The target was the Toprim domain of the recombination protein RecR from Halorhodospira halophila. Its site comprised a stretch of loops and short helical turns, together with the face of a neighbouring helix. The binder was a nanobody, numbered here sequentially rather than by an antibody scheme. All structures and outcomes came from prediction, and binding was never measured.

Target sequence: TLLCVVESSADVFALEQATDFQGLYFVLGGALSPLDGIGPEELGLDRLQQRLEAGEVEEIILATNPTIEGEATAHYVQSLAAERGVRTTRIAHGVP

Starting nanobody: EVQLVESGGGVVQPGGSLRLSCAASGFDFTIEMMYWYRQAAGIERELIASIAINGATDYVDSVKGRFTISRDNSENTMYLQMNSLRAEDTGLYYCTALVFLYSSSSSNRWKYYWGQGTLVTVSS

Predicted starting complex, target first:
């Protein structure tokens, strides 16, 4: 199954309007941020890791914002996915 | 306990170069992400560059092409090579890291650590 990782529910709505993506979404609720104290646990990335370990995810689409925080978050998720052999694709926000 | 120590700041003329270092020390840890922030007087800290454990880097536009972040995982050290420095680059530069702690006694194993900052002054 395809899983699209986004920073907010607004991103889901934007992607639904711009594309015909038929997969599932994982909404982080933010991005990794040392200044704001937002780490992997605050973003629910332990839950994402559990989904990857369950073997249900075939590919992750990394659709976080094109900011340093969004790119850092995407790199973290890519590392989680690589440990489990799950493919990742990085896209510009709103364009698959 | 993990500690981050920055070094390499100083006074330089516009167009000059500086190389900052950030060394991490401690027990039983791994550094997932390292970042550079800077803070000019009267402004909140701003994130300018990041580097992941796998070597992937990202920069804000204002420093892209002029600054290069790198890391030596065996030494737990990050560097920032700053070239073509401008007056607006003046500020206090902070190293920060997202660290995983292998200690068996902690339920919150992911923590951010911050250095104390190193001052960069670009003036003619």
């Amino acid at each position: 199954t395809l899983l699209c990782v986004v920073e907010s529910s607004a991103d889901v709505f934007a992607l639904e309007q711009a594309t015909d993506f038929q997969g599932l979404y994982f909404v982080l609720g933010g991005a990794l941020s040392p200044l704001d104290g937002i780490g992997p646990e605050e973003l629910g990335l332990d839950r994402l890791q559990q989904r990857l370990e369950a073997g249900e995810v075939e590919e992750i689409i990394l659709a976080t914002n094109p900011t340093i925080e969004g790119e850092a978050t995407a790199h973290y998720v890519q590392s989680l996915a690589a440990e489990r052999g799950v493919r990742t694709t990085r896209i510009a926000h709103g364009v698959p | 306990e993990v500690q981050l120590v920055e070094s390499g700041g100083g006074v330089v003329q516009p167009g000059g170069s500086l190389r900052l270092s950030c060394a991490a020390s401690g027990f039983d840890f791994t550094i997932e992400m390292m970042y550079w922030y800077r803070q000019a007087a009267g402004i909140e800290r701003e994130l300018i560059a990041s580097i992941a454990i796998n070597g992937a880097t990202d920069y804000v536009d204002s420093v892209k092409g002029r600054f290069t972040i790198s890391r030596d995982n065996s030494e737990n050290t990050m560097y920032l090579q700053m070239n073509s420095l401008r007056a607006e680059d003046t500020g206090l530069y902070y190293c920060t890291a997202l660290v995983f702690l292998y200690s068996s006694s902690s339920s919150n194993r992911w923590k951010y650590y911050w250095g104390q900052g190193t001052l960069v002054t670009v003036s003619s």

In the starting design, the first lead, binder Tyr35, Tyr37, Thr96, Tyr112 and Trp114 surrounded target Pro34. Binder residues including Met33, Leu47 and Asp58 met the helix spanning target Ile68 to Tyr76.

## Mutant 1

Tyr112Phe left predicted affinity essentially unchanged. This CDR3 ring still lay against target Ser33, Pro34 and Gly37 to Gly39, but lost its hydrogen bonds to the Ser33 and Ile38 backbone. Packing apparently mattered more than the hydroxyl. Tyr112 was retained.

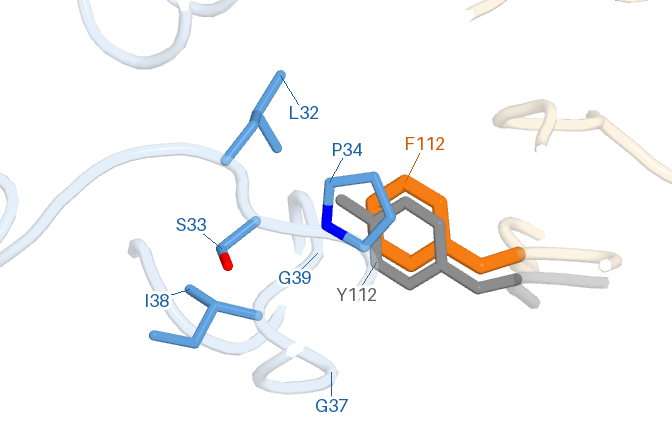
Tyr112Phe beside target Ser33, Pro34 and Ile38, with the old side chain gray, the new one orange and target residues blue. The close-ups each come from a single predicted structure, whose polar contacts are dashed; the text follows the consensus of the predictions, so the two can differ.

## Mutant 2

Asp58Asn with Trp110Ile underperformed the current lead in silico. In CDR2, Asn58 removed a negative charge near target Glu71 but gave up a hydrogen bond to target His75. In CDR3, the smaller Ile110 still touched target Pro40 and Tyr76. Either substitution could have been responsible.

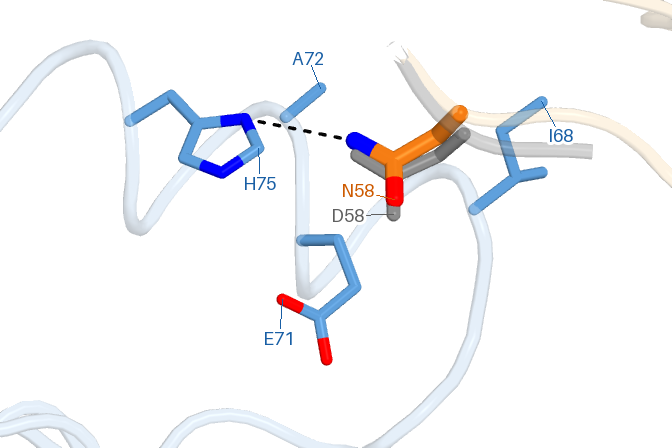
Asp58Asn near target Ile68, Glu71 and His75.

## Mutant 3

Tyr35Phe, Ser107Gly and Tyr112Lys together were predicted to diminish binding sharply. The complex could not be placed reliably, leaving the new contacts unknown. Binder Tyr35 had touched target Pro34, while binder Ser107 had no steady partner. Exchanging the flat ring at 112 for a flexible, charged chain was a plausible cause.

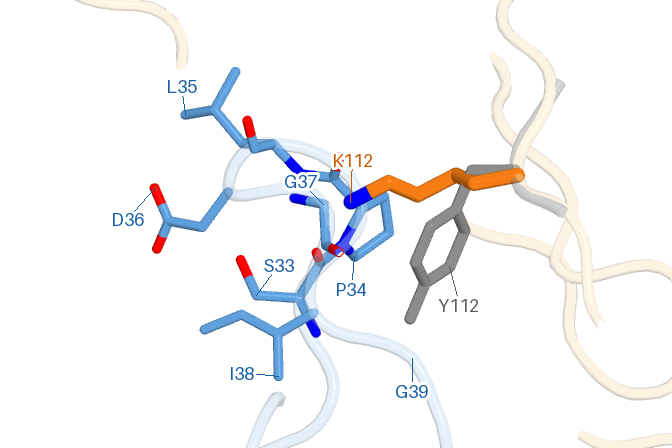
Tyr112Lys, laid onto the current lead's pose, beside target Ser33 to Gly39.

## Mutant 4

Predicted affinity was far lower with Tyr35Leu and Asp58Arg. Leucine removed a CDR1 ring that had met target Pro34, and arginine reversed the charge beside target Glu71. Although opposite charges can attract, no dependable binding geometry emerged to show such a pairing.

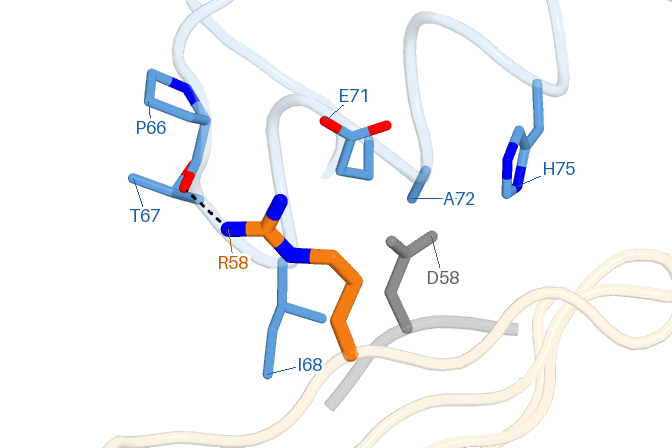
Asp58Arg with target Ile68, Glu71 and His75.

## Mutant 5

Tyr35Phe, Ser50Ala and Tyr112Pro underperformed severely in silico, and the binder's placement was uncertain. Binder Ser50 had only grazed target Ile68 and Ala72. Proline lacks the aromatic surface that had covered the target loop and also constrains the backbone, making it a likely but unproven contributor.

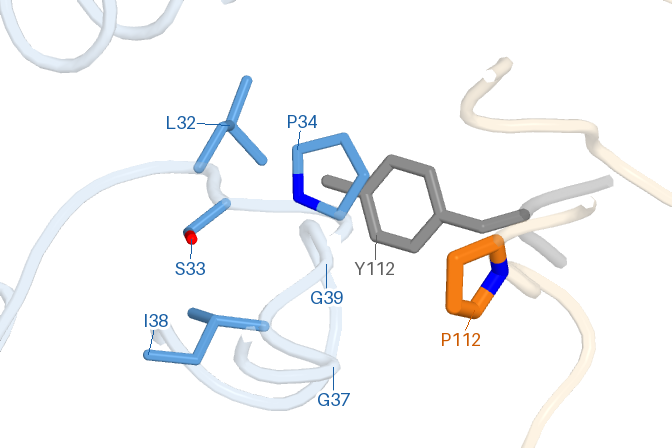
Tyr112Pro beside target Ser33, Pro34 and Ile38.

## Mutant 6

Ser50Asp was predicted to boost binding, and this mutant became the current lead. Like serine, the CDR2 aspartate made only marginal contact with target Ile68 and Ala72, so its own contacts did not explain the gain. Elsewhere, binder Trp110 reached target Glu41 and exchanged packing against target Tyr76 for a hydrogen bond.

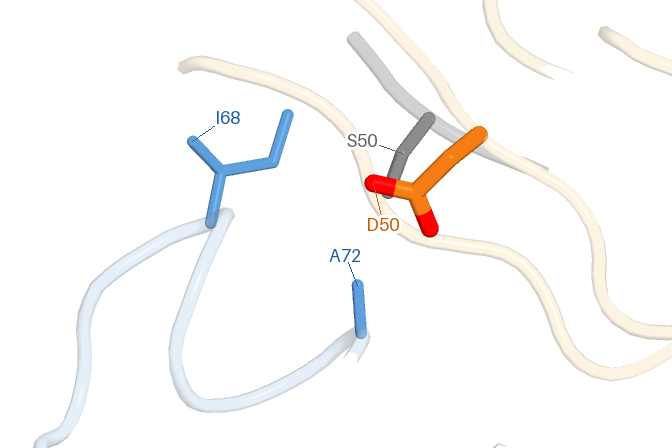
Ser50Asp near target Ile68 and Ala72.

## Mutant 7

Asp58Ala, Phe100Tyr and Trp110His outperformed the current lead in silico and were all carried forward. Ala58 gave up hydrogen bonds to target Ala72 and His75 but removed the like charge beside target Glu71. His110 stayed against target Pro40 and hydrogen-bonded to Glu41 instead of Tyr76, while Tyr100 made no steady contact. A better match to the acidic surface may have helped, although no substitution was isolated.

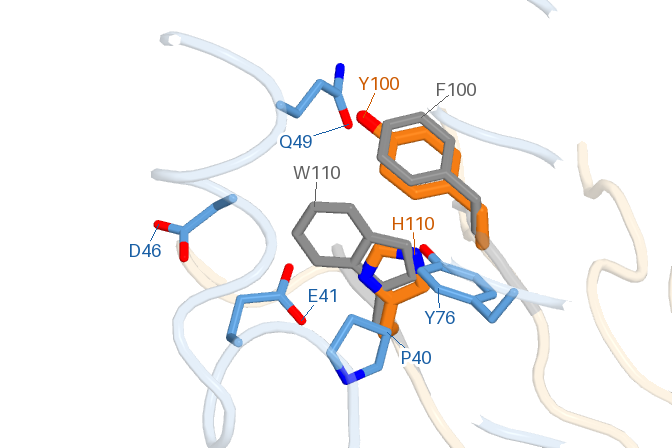
Trp110His and Phe100Tyr with target Pro40, Glu41 and Tyr76.

## Mutant 8

With Met33Tyr and Asn108Arg, predicted affinity was much lower. In CDR1, Tyr33 kept methionine's contacts with target Ala72 and Tyr76 and added a hydrogen bond to the Ala72 backbone. In CDR3, Arg108 traded contact with target Glu41 for a salt bridge to Glu42. These contacts did not account for the loss, though the rigid ring may have fitted the helix poorly.

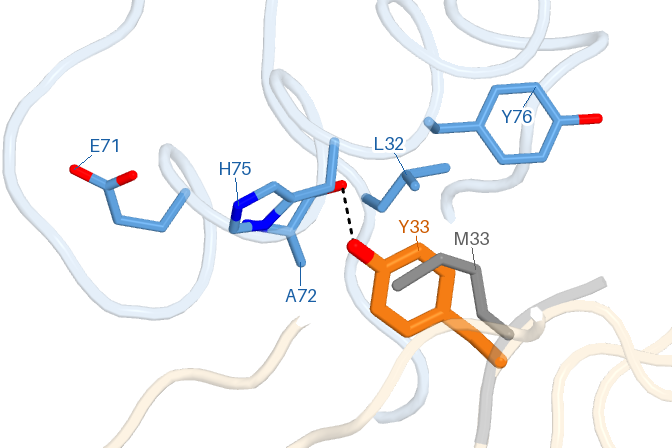
Met33Tyr against target Ala72 and Tyr76.

## Mutant 9

Ser107Gly made no appreciable difference in silico and was not adopted. Neither residue at this CDR3 position engaged the target steadily. Binder Asn108 lost touch with target Glu41, suggesting that this contact contributed little.

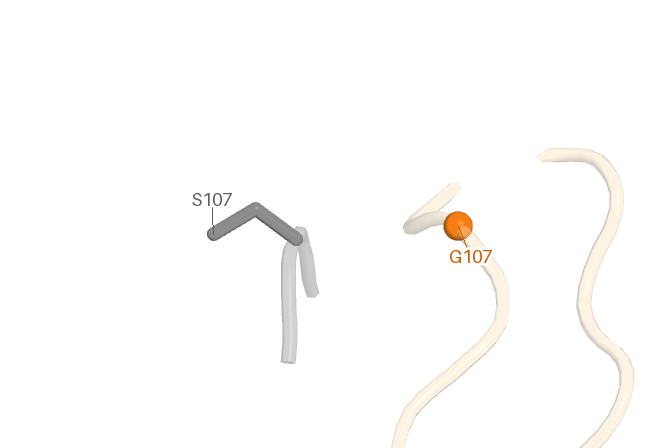
Ser107Gly, with the old binder laid onto the new pose and no target residue close enough to draw.

## Mutant 10

Ala58Phe, Asn108Ser and His110Trp were predicted to diminish binding greatly. Ala58 had rested against target Glu71, and the other two residues against target Glu41. Crowding at position 58 was conceivable, but the modelled complex was too uncertain to assign a cause.

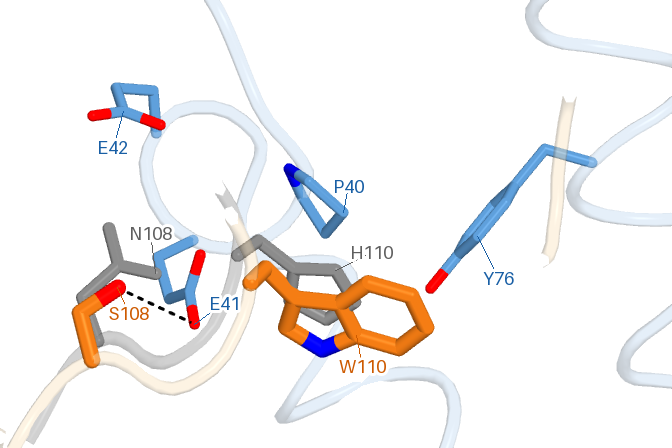
His110Trp and Asn108Ser with target Pro40, Glu41 and Glu42.

## Mutant 11

Tyr59Val with Leu98Trp underperformed by a wide margin in silico. Binder position 59 only brushed target Ile68 in either form. In CDR3, Leu98 had bridged target Pro40 and Tyr76, whereas tryptophan met Gly39 and Pro40. Binder Tyr37 also lost its hydrogen bond to the target Leu35 backbone, suggesting that the added bulk displaced its neighbours.

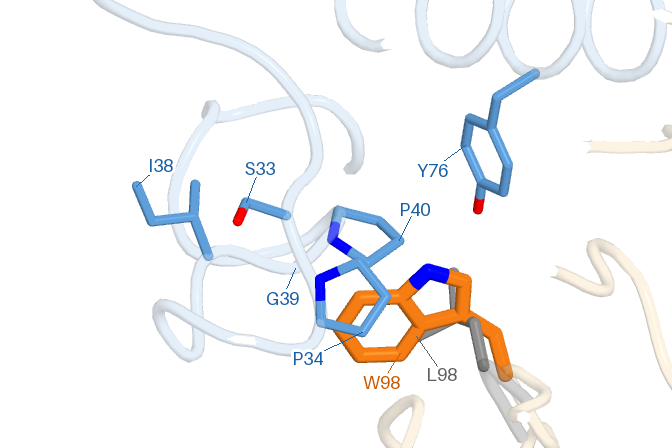
Leu98Trp among target Gly39, Pro40 and Tyr76.

## Mutant 12

Predicted affinity was lower for Tyr59Asp with His110Gln. Asp59 remained peripheral. Gln110 kept contact with target Pro40 but left Glu41 and hydrogen-bonded to target Tyr76, which lost its bond to binder Glu32. This exchange of polar partners may have been unfavourable.

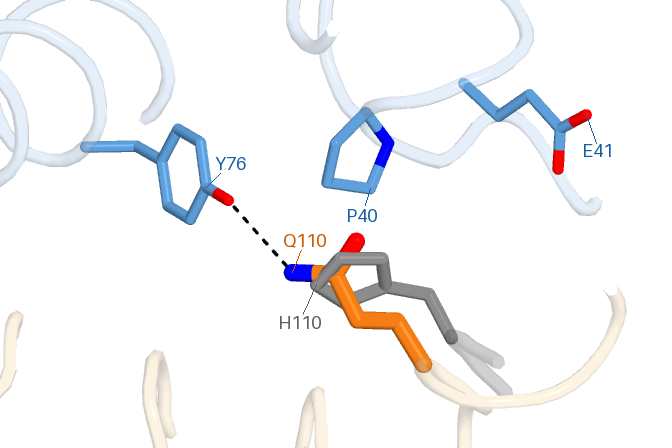
His110Gln near target Pro40, Glu41 and Tyr76.

## Mutant 13

Ala56Gly, Asn108Arg and His110Phe performed on a par with the current lead in silico and were not kept. Gly56 largely withdrew from target His75, and Phe110 preserved packing against target Pro40 and Glu41 without histidine's hydrogen bond. Arg108 formed salt bridges with target Glu41 and Glu42, so gains and losses may have cancelled.

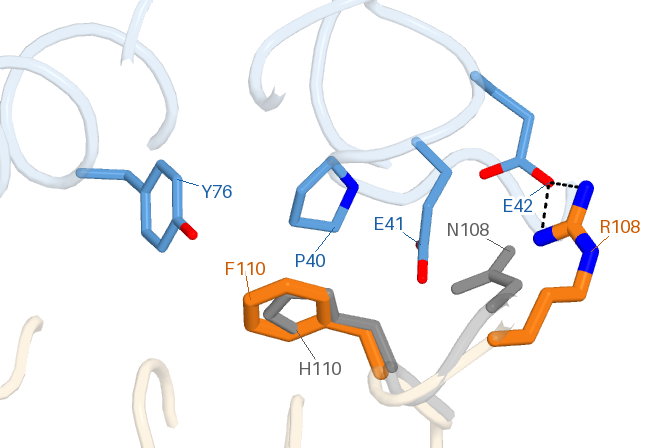
His110Phe and Asn108Arg with target Pro40, Glu41 and Glu42.

## Mutant 14

Asn54Gln, Asn108Lys and Tyr112Leu gave far lower predicted affinity. In CDR2, Gln54 touched target Ser79 without asparagine's hydrogen bond, while Lys108 gained a salt bridge to target Glu42. Leu112 reached only target Pro34 and Gly37, and this reduced coverage of the loop plausibly outweighed the new charge pair.

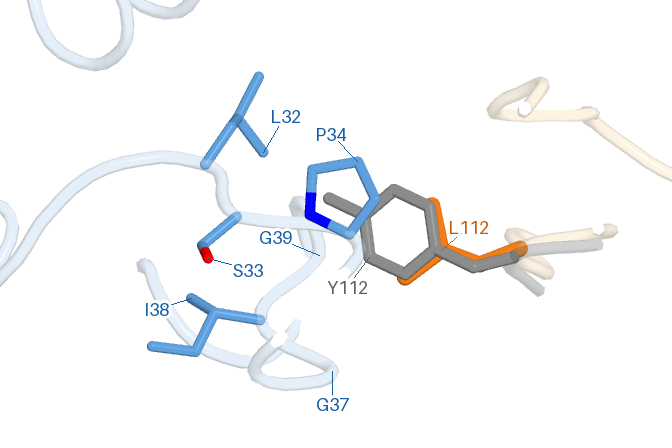
Tyr112Leu beside target Pro34 and Gly37.

## Mutant 15

Glu32Tyr, Asn54Thr and Tyr112Trp were predicted to diminish binding steeply. Binder positions 32 and 54 lost their hydrogen bonds to target Tyr76 and Ser79, respectively. Trp112 retained only target Ser33 and Pro34, and binder Tyr35 came away from that proline. The larger ring may have fitted poorly, but both halves of the site were disturbed.

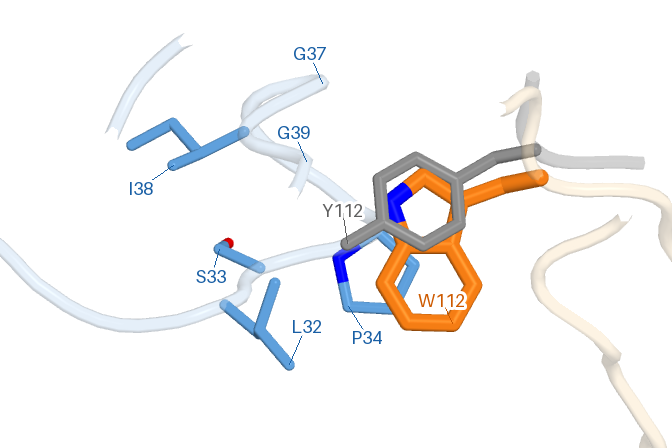
Tyr112Trp beside target Ser33 and Pro34.

## Mutant 16

Asp50Leu, Ala58Thr and His110Tyr underperformed in silico. Leu50 and Thr58 added contact with target Ile68, and Thr58 hydrogen-bonded to target His75. Tyr110 switched from target Glu41 to Tyr76, which again lost its bond to binder Glu32. The resemblance to mutant 12 suggested a shared cause without establishing one.

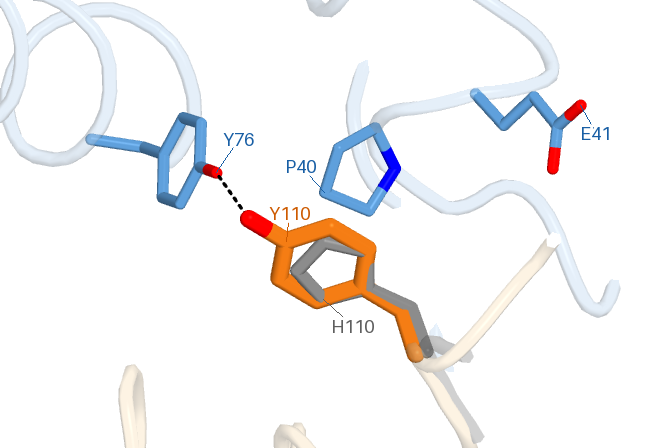
His110Tyr near target Pro40, Glu41 and Tyr76.

## Mutant 17

Predicted affinity was higher with Tyr35Phe and Asp50Ser, and both entered the current lead. Phe35 kept the ring against target Pro34, while the restored Ser50 loosened contact with target Ala72. Shedding a hydroxyl and a charge may have eased burial of this surface. Because aspartate had earlier been favoured, the preference at 50 may depend on its surroundings, or Phe35 may have offset its loss.

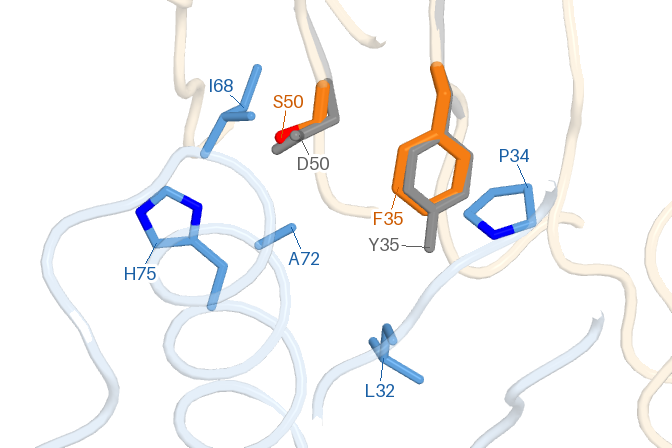
Tyr35Phe and Asp50Ser with target Pro34, Ile68 and Ala72.

## Mutant 18

Met33Phe with Phe35Trp was predicted to diminish binding. Phe33 still met target Ala72 and Tyr76, and Trp35 still met target Pro34, but binder Glu32 separated from target Tyr76 and binder Arg45 from target Leu35. The larger side chains possibly pushed these neighbouring contacts apart.

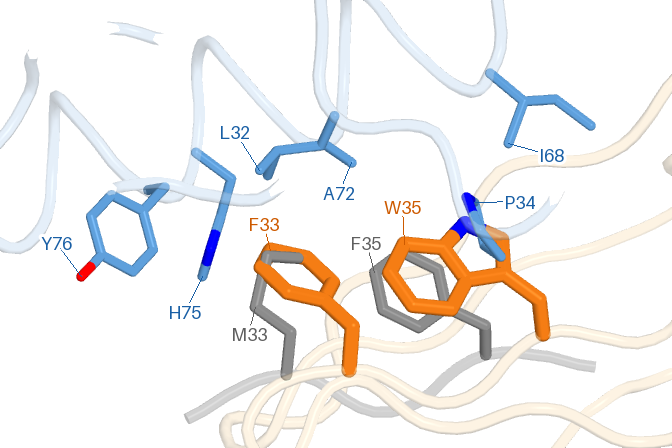
Met33Phe and Phe35Trp with target Pro34, Ala72 and Tyr76.

## Final design and target preferences

Mutant 17 ranked highest and far outperformed the start in silico. Its net substitutions were Tyr35Phe, Asp58Ala, Phe100Tyr and Trp110His.

Final nanobody: EVQLVESGGGVVQPGGSLRLSCAASGFDFTIEMMFWYRQAAGIERELIASIAINGATAYVDSVKGRFTISRDNSENTMYLQMNSLRAEDTGLYYCTALVYLYSSSSSNRHKYYWGQGTLVTVSS

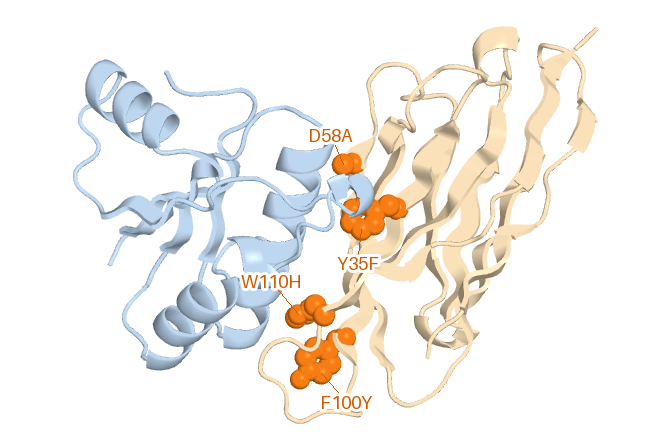
The final complex, with the target pale blue, the binder pale orange and side chains that differ from the start as orange spheres.

The predictions favoured an aromatic enclosure for target Pro34 and Leu35, built from binder Phe35, Tyr112 and the untested framework residues Tyr37 and Trp114. Tyrosine or phenylalanine served at 112, whereas every mutant with another residue there fared much worse. Flexible, nonpolar binder Met33 and Leu98 were preferred against target Ala72, Tyr76 and Pro40. Near the acidic residues, the best designs placed a small, neutral Ala58 by target Glu71 and a compact, hydrogen-bonding His110 by target Glu41, while binder Glu32 bonded to target Tyr76.

The predictions argued against bulkier side chains at binder positions 33, 35, 58 and 98, and salt bridges from position 108 never accompanied a net gain. Since most substitutions were made in combination, these positional preferences remained inferences.